Substitutions in a nanobody against a MarR family regulator

The target is a MarR family transcriptional regulator / GNAT acetyltransferase from Sandaracinus amylolyticus, possibly just one domain of it: MTTSTTTVPTGERDALRLRASLQRVVRLSGALEPDRTACGLDLSPSHAHALMLLASAPERSLAPRDLAGALGLDKSSATRLVQRMTDAGHLEAARDAENARFVRLALTAKGARAARTVERASLERHARLVAAIPRRERARVLGAIEILAEAMAAVPPGGEG

The starting nanobody binder, numbered sequentially along its chain: DVQLVESGGGLVQAGGSLGLSCAASGTIRRFYIMGWYRQAPGKQREMVATSTRSGNTTYADSAKGRFTISRDNAKNTVYLQMNSLKPEDTAVYYCNYLEFYGLERIGDYWGQGTQVTVSS

Co-folded model of the target and the binder:
């Protein structure tokens, strides 16, 4: 039992504040409706993410393992996603130019258009969020987020930095 | 099942041209690669050119600049235009249809092959 009235140390207070703030940001970003954010495209979050990843990749293609890895999906989940993307006409398989034994996943022209729609919707959503930040604070907020991201990369989960 | 019908092989002089055609029929899905492979006597079968339904193409180094693969999606047909033919292009040319479900290969179909002979 805590009969103590001891104040929380400053370092512990900052850790508690960071944890609470991050948890709230994650909850608030999860409240965004992924299917609705695709601007009329009825796409799951993984589908939209895959479109954007492929659109930014060299030749708009990735090896299947690389796509699955970037999305954090196991093989069965990646297979279902790829099939849904193919059914939507967004994705196709092509032989690797350097080694014909290997296959790459590539955006179709329709997939590239869908990726641009997703990208535009994402930018519009983030622009509205920026507009909701007081103008005077925007540079400071963006800078703080970049610093936090660098700190998180330096202290990876389960690893030693 | 997918069935492949090849045509267009034959005898041609070095420096000449020849067009091959391959039509796929049967249960055609939308997630596949079609293409041409060749096998010369005593050699392993090698890729020549492949095409996706959207027109994404891949060429072997030996085919680049001389061969062109094209497609007619309404007929599920791919074509191989071969120009500036050389005696070393002499081989049996096979049509291939490779089908996928997601990340898995679920069908790998081959034609009977058509002979291309290039005389010097």
């Amino acid at each position: 039992m805590t009969t103590s009235t001891t104040t929380v140390p400053t370092g512990e207070r900052d850790a508690l504040r960071l944890r609470a703030s991050l948890q709230r940001v994650v909850r608030l970003s999860g409240a965004l409706e992924p299917d609705r954010t695709a601007c009329g495209l009825d796409l799951s979050p993984s589908h939209a993410h895959a479109l954007m990843l492929l659109a930014s990749a060299p030749e708009r293609s990735l090896a299947p393992r690389d796509l699955a890895g970037a999305l954090g999906l196991d093989k069965s989940s990646a297979t279902r996603l790829v099939q849904r993307m193919t059914d939507a006409g967004h994705l196709e398989a092509a032989r690797d130019a350097e080694n014909a034994r290997f296959v790459r996943l590539a955006l179709t022209a329709k997939g590239a258009r869908a990726a641009r729609t997703v990208e535009r919707a994402s930018l519009e959503r983030h622009a509205r969020l920026v507009a909701a930040i007081p103008r005077r604070e925007r540079a400071r907020v963006l800078g703080a987020i970049e610093i936090l991201a660098e700190a998180m990369a330096a202290v990876p989960p389960g690893g030693e930095g | 099942d997918v069935q492949l019908v090849e045509s267009g092989g034959g005898l041609v002089q070095a420096g000449g041209s020849l067009g091959l055609s391959c039509a796929a029929s049967g249960t055609i899905r939308r997630f596949y690669i079609m293409g041409w492979y060749r096998q010369a006597p005593g050699k392993q079968r090698e890729m020549v050119a492949t095409s996706t339904r959207s027109g994404n193409t891949t060429y072997a180094d030996s085919a680049k600049g001389r061969f062109t693969i094209s497609r007619d999606n309404a007929k599920n047909t791919v074509y191989l235009q071969m120009n500036s033919l050389k005696p070393e292009d002499t081989a049996v040319y096979y049509c291939n249809y490779l089908e996928f479900y997601g990340l898995e290969r679920i069908g790998d179909y081959w034609g009977q092959g058509t002979q291309v002979t290039v005389s010097s």

Structures and binding changes alike are computed, with outcomes judged by a prediction model's score for the interface rather than by experiment.

Step 1. Leu98Val + Phe100Ser is far inferior to the starting design by the score. In the binder's CDR3, Phe100 lies against target Ala93 and Val103, while Leu98 grazes target Arg95. The variant cannot be placed reliably. Small, polar serine may cover that nonpolar patch poorly, but either substitution could be responsible.

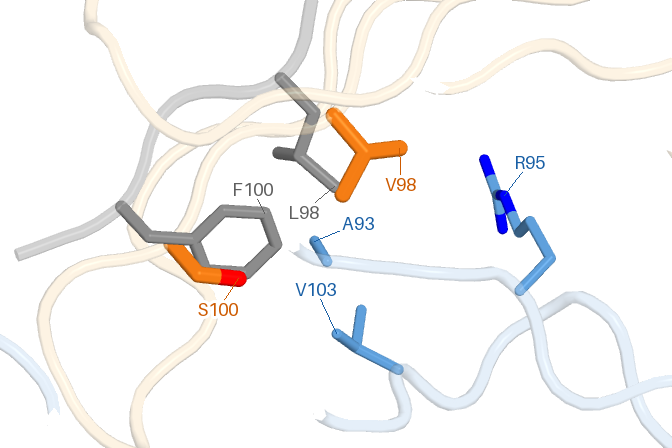
Phe100Ser and Leu98Val near target Ala93, Arg95 and Val103, with old side chains gray, new ones orange and target residues blue. Throughout, dashed lines are the polar contacts of just the one model drawn; the discussion ignores those that don't recur across predictions.

Step 2. Phe100Met + Tyr101Leu leaves the score essentially unchanged. Methionine keeps the contact with target Val103 but gives up Ala93. Leucine only brushes target Gln83, where tyrosine rested on both Thr79 and Gln83, and binder Gly102 loses its backbone hydrogen bond to Gln83. The starting design remains the running best.

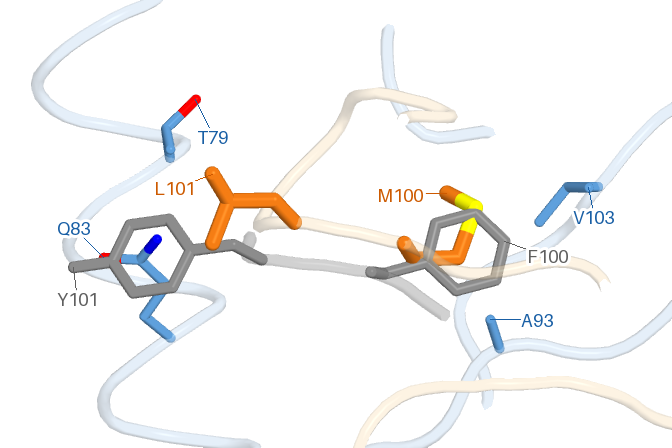
Phe100Met and Tyr101Leu with target Thr79, Gln83, Ala93 and Val103.

Step 3. Leu103Ile is expected to hurt. This CDR3 leucine sits against target Pro64, Ala78 and Val82, and its replacement yields no dependable model of the complex. Isoleucine is equally hydrophobic but branches nearer the backbone, so shape probably matters on this helical surface.

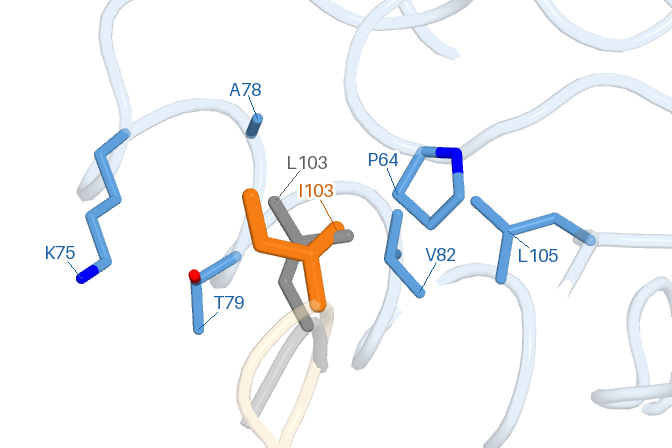
Leu103Ile among target Pro64, Ala78, Thr79 and Val82.

Step 4. Tyr101Leu alone is inferior by the score, and its pose is uncertain. Tyrosine's broad ring probably covers target Thr79 and Gln83 better than leucine can. Since the same substitution cost nothing overall in step 2, Met100 may have compensated there.

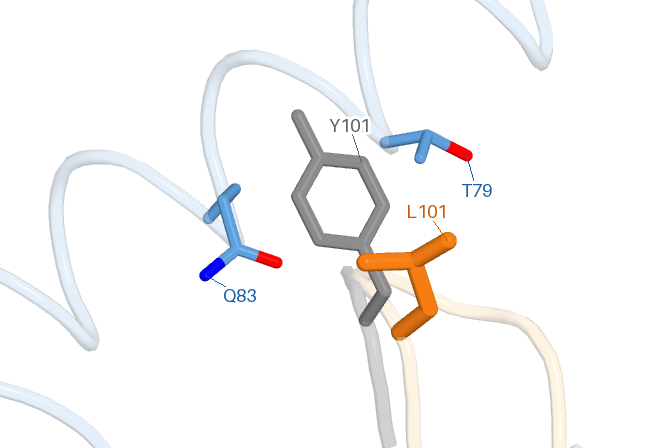
Tyr101Leu beside target Thr79 and Gln83.

Step 5. Phe31Leu + Leu103Ala is expected to reduce affinity. Phe31, in CDR1, spans target Val82, Thr86, Glu92 and Ala93, and binder Leu103 also touches Val82. Both hydrophobic side chains shrink and no convincing pose emerges, so their effects cannot be separated here.

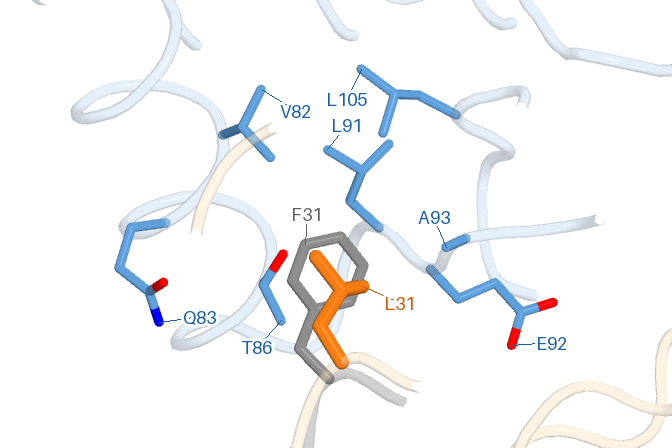
Phe31Leu near target Val82, Thr86, Glu92 and Ala93.

Step 6. Arg30Lys + Phe100Leu is expected to enhance affinity and becomes the running best. Neither arginine nor lysine at CDR1 position 30 holds a steady target contact. Leu100 only skims target Ala93 and Val103, and binder Leu103 slips off target Ala78. These thinner contacts do not explain the gain, which belongs to the pair.

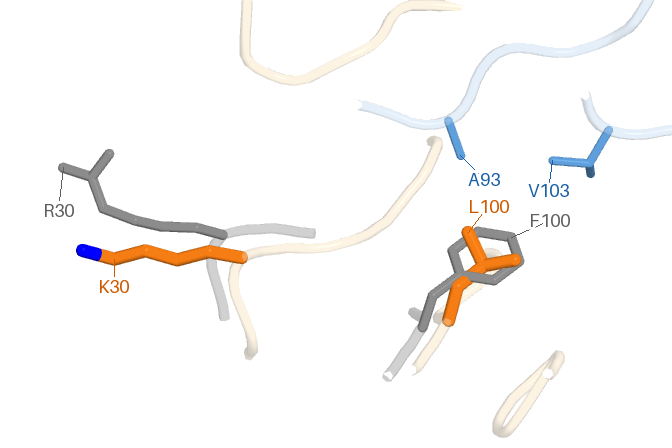
Phe100Leu and Arg30Lys, with target Ala93 and Val103.

Step 7. Ser54Gly + Gly102Lys is expected to hurt badly. Ser54, in CDR2, hydrogen bonds to target Glu92, and the backbone of Gly102 to target Gln83. The variant has no trustworthy pose. Losing the hydroxyl or crowding the CDR3 backbone with a side chain could each account for that.

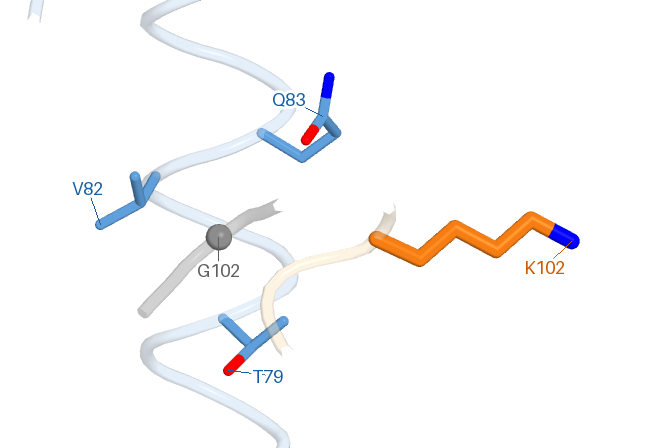
Gly102Lys, with the variant laid onto the earlier design's pose, near target Thr79, Val82 and Gln83.

Step 8. By the score, Ile33Thr is far inferior to the running best. This CDR1 isoleucine lies across the target's strands, touching Ala93, Ala94, Arg95 and Val103. Threonine keeps the branching but is smaller and more polar, and the binder no longer docks convincingly. The site appears to need isoleucine's nonpolar bulk.

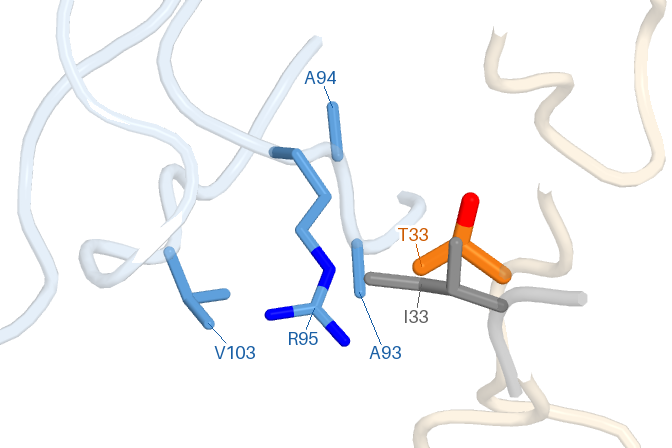
Ile33Thr against target Ala93, Ala94, Arg95 and Val103.

Step 9. Thr58Ile is expected to help, and it is carried forward. In CDR2, threonine rests on target Ala97, whereas isoleucine reaches Arg95 too, plausibly benefiting from the nonpolar stem of the arginine. Elsewhere, binder Ser54 adds a backbone hydrogen bond to target Glu92, Leu100 settles onto target Val103, and Leu103 regains target Ala78.

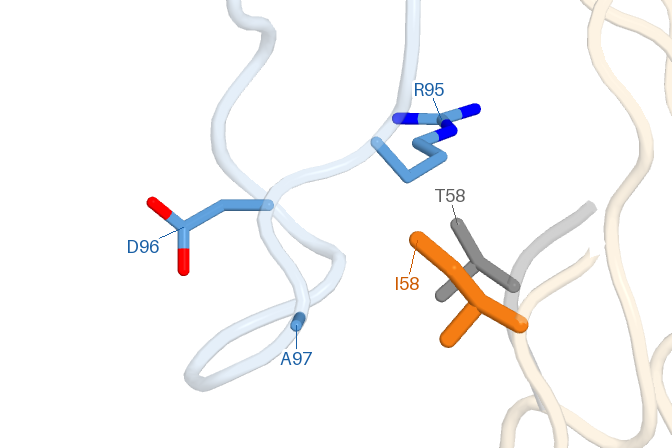
Thr58Ile beside target Arg95, Asp96 and Ala97.

Step 10. Leu100Phe, a reversion, is inferior by the score. Yet the ring adds target Ala93 to the Val103 contact, and binder Leu103 gains target Val82. The contacts offer no reason for the loss, but this isolated comparison favors leucine and suggests that it contributed in step 6. Leu100 stays.

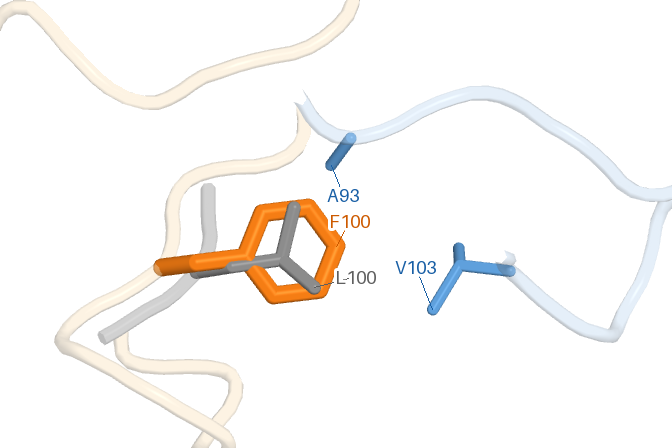
Leu100Phe with target Ala93 and Val103.

Step 11. Ser54Asn + Gly102Tyr is expected to reduce affinity sharply. Ser54 now bonds to target Glu92 through both side chain and backbone, while Gly102 holds target Gln83. The variant's placement is unreliable. Asparagine may miss serine's geometry, or tyrosine may be too bulky beside the helix.

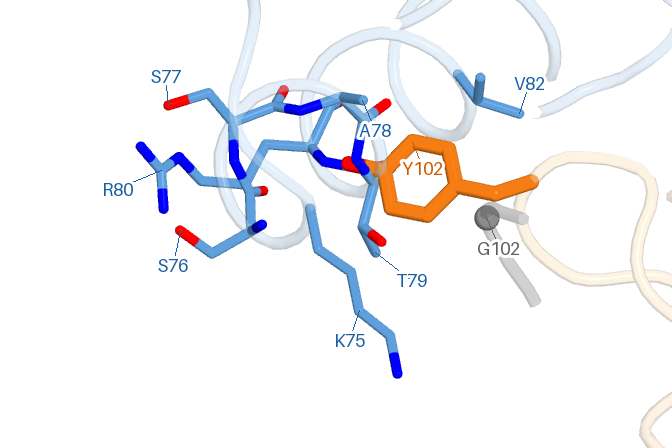
Gly102Tyr, with the variant laid onto the earlier design's pose, near target Ala78, Thr79, Arg80 and Val82.

Step 12. Asn56Lys + Gly102Thr is far inferior by the score, with no well-defined pose. Asn56, in CDR2, makes only glancing contact with target Glu92. Replacing Gly102 is the common thread with steps 7 and 11, which hints that its close backbone approach to target Gln83 needs glycine, although it has not been changed alone.

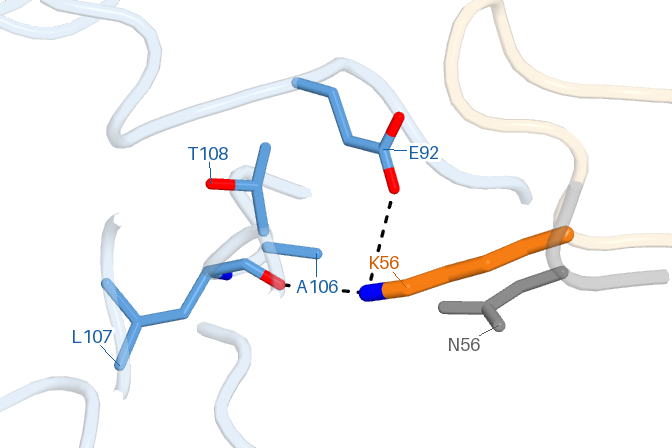
Asn56Lys near target Glu92, Ala106, Leu107 and Thr108.

Step 13. Ile33Leu + Leu100Arg is expected to hurt severely. Both original residues touch target Val103, and Ile33 also covers target Ala93 through Arg95. The variant finds no credible placement. Leucine may fit the strands less well, or arginine may put charge on a nonpolar patch near the positive Arg95.

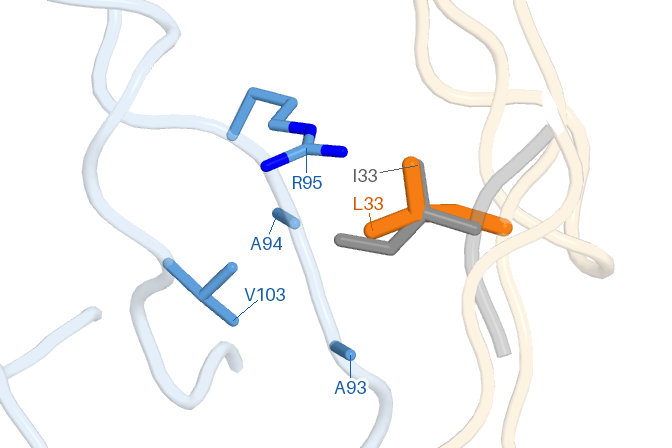
Ile33Leu against target Ala93, Ala94, Arg95 and Val103.

Step 14. For Leu98Pro + Leu103Ser, a large drop in affinity is expected. Leu98 leans on target Arg95, and Leu103 on target Pro64 and Ala78. The resulting pose is too uncertain to read, but proline could distort the base of CDR3 and serine would remove a hydrophobic anchor.

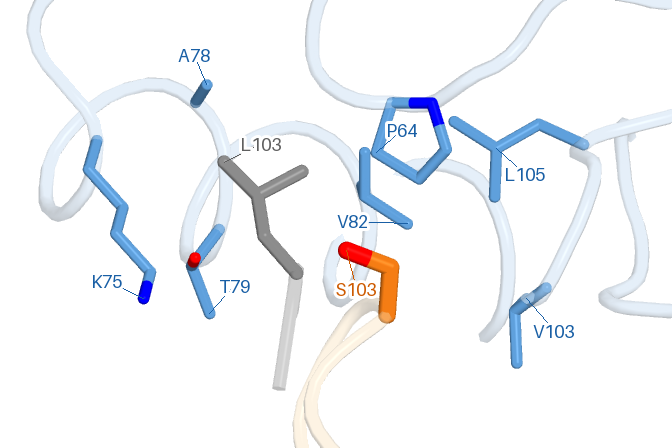
Leu103Ser among target Pro64, Ala78, Val82 and Leu105.

Step 15. Phe31Leu is superior by the score and joins the running best. Leucine keeps target Thr86, Glu92 and Ala93 and trades Val82 for Leu105, perhaps seating better between helix and strands. This points to Leu103Ala as the liability in step 5, though the background has since changed.

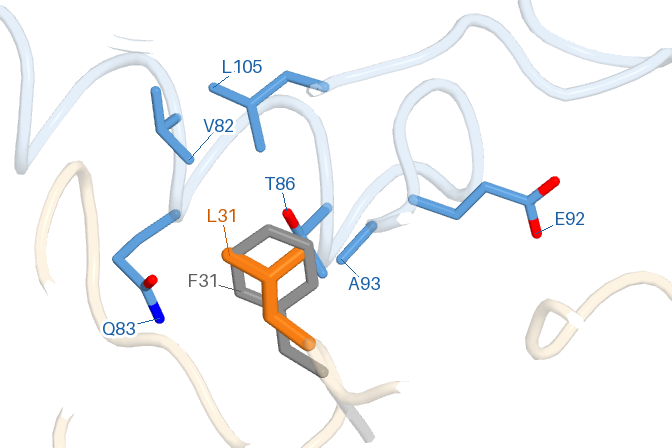
Phe31Leu among target Val82, Thr86, Glu92, Ala93 and Leu105.

Step 16. Leu98Glu + Gly102Leu is expected to reduce affinity greatly. Glu98 stays against target Arg95 and adds a salt bridge, while Leu102 touches target Thr79 in place of glycine's bond to Gln83. Binder Arg53 gains a backbone hydrogen bond to target Glu92, and Leu103 reaches target Val82. However, framework Tyr37 loses its hydrogen bond to Arg95, Ile58 leaves target Ala97, and Tyr101 leaves Thr79. The new contacts apparently cannot pay for this rearrangement.

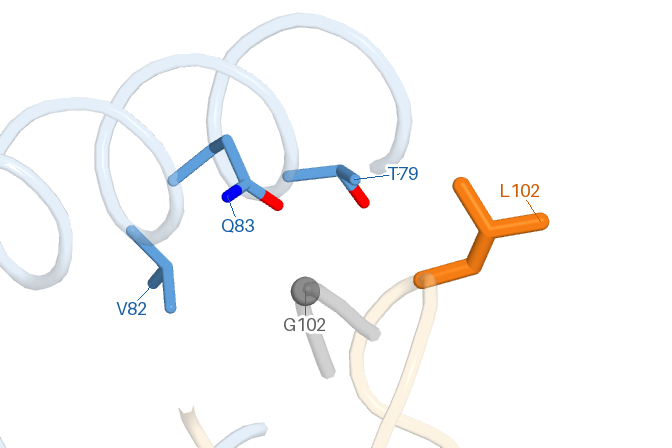
Gly102Leu beside target Thr79, Val82 and Gln83.

Step 17. Asp108Asn is neutral by the score and is not kept. Neither residue at this CDR3 position makes a lasting target contact, which probably explains why removing the charge matters little.

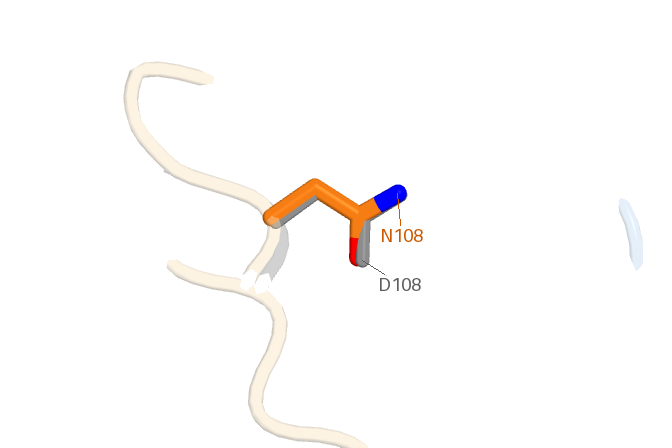
Asp108Asn, with no target residue close enough to be drawn.

The best design overall comes from step 15 and carries Arg30Lys + Phe31Leu + Thr58Ile + Phe100Leu. It is far superior to the start by the score, although its predicted interface is only moderately confident.

Its sequence is: DVQLVESGGGLVQAGGSLGLSCAASGTIRKLYIMGWYRQAPGKQREMVATSTRSGNTIYADSAKGRFTISRDNAKNTVYLQMNSLKPEDTAVYYCNYLELYGLERIGDYWGQGTQVTVSS

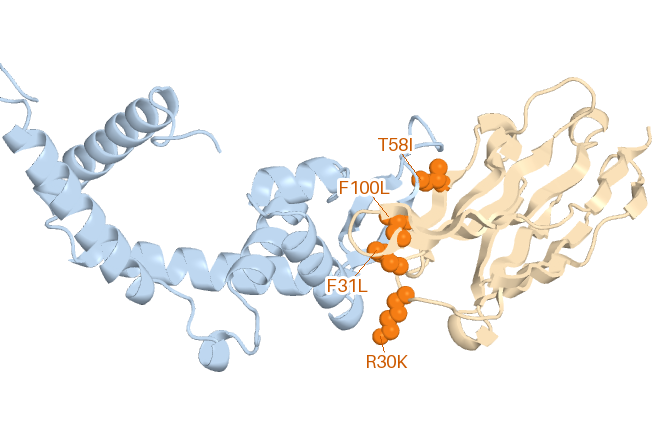
The whole final complex, with the target pale blue, the binder pale orange and side chains that differ from the start as orange spheres.

Against this target, the predictions favor well-fitted aliphatic side chains along the strands: binder Leu31 by target Ala93 and Leu105, Ile33 across Ala93 through Arg95, and Ile58 on Arg95 and Ala97. Leucine is also preferred to phenylalanine at binder position 100, despite making little contact in the final model.

Polar partners surround this core. Target Glu92 takes hydrogen bonds from binder Thr52 and Ser54. Target Arg95 bonds to binder Tyr37 and Asn96 and rests against Thr50 and Leu98. On the helical side, the predictions favor aromatic Tyr101 over target Thr79 and Gln83, Gly102 with its backbone bonded to Gln83, and Leu103 on target Pro64 and Ala78. Binder Glu104 adds a salt bridge to target Lys75, though its value is untested.

The predictions argue against a small polar residue at binder position 33 and against reshaping or shrinking Leu103. They also discourage replacing Gly102 or Ser54, or putting serine or arginine at position 100, although that evidence comes only from paired substitutions. Extra contacts, even a salt bridge, do not by themselves mean higher predicted affinity.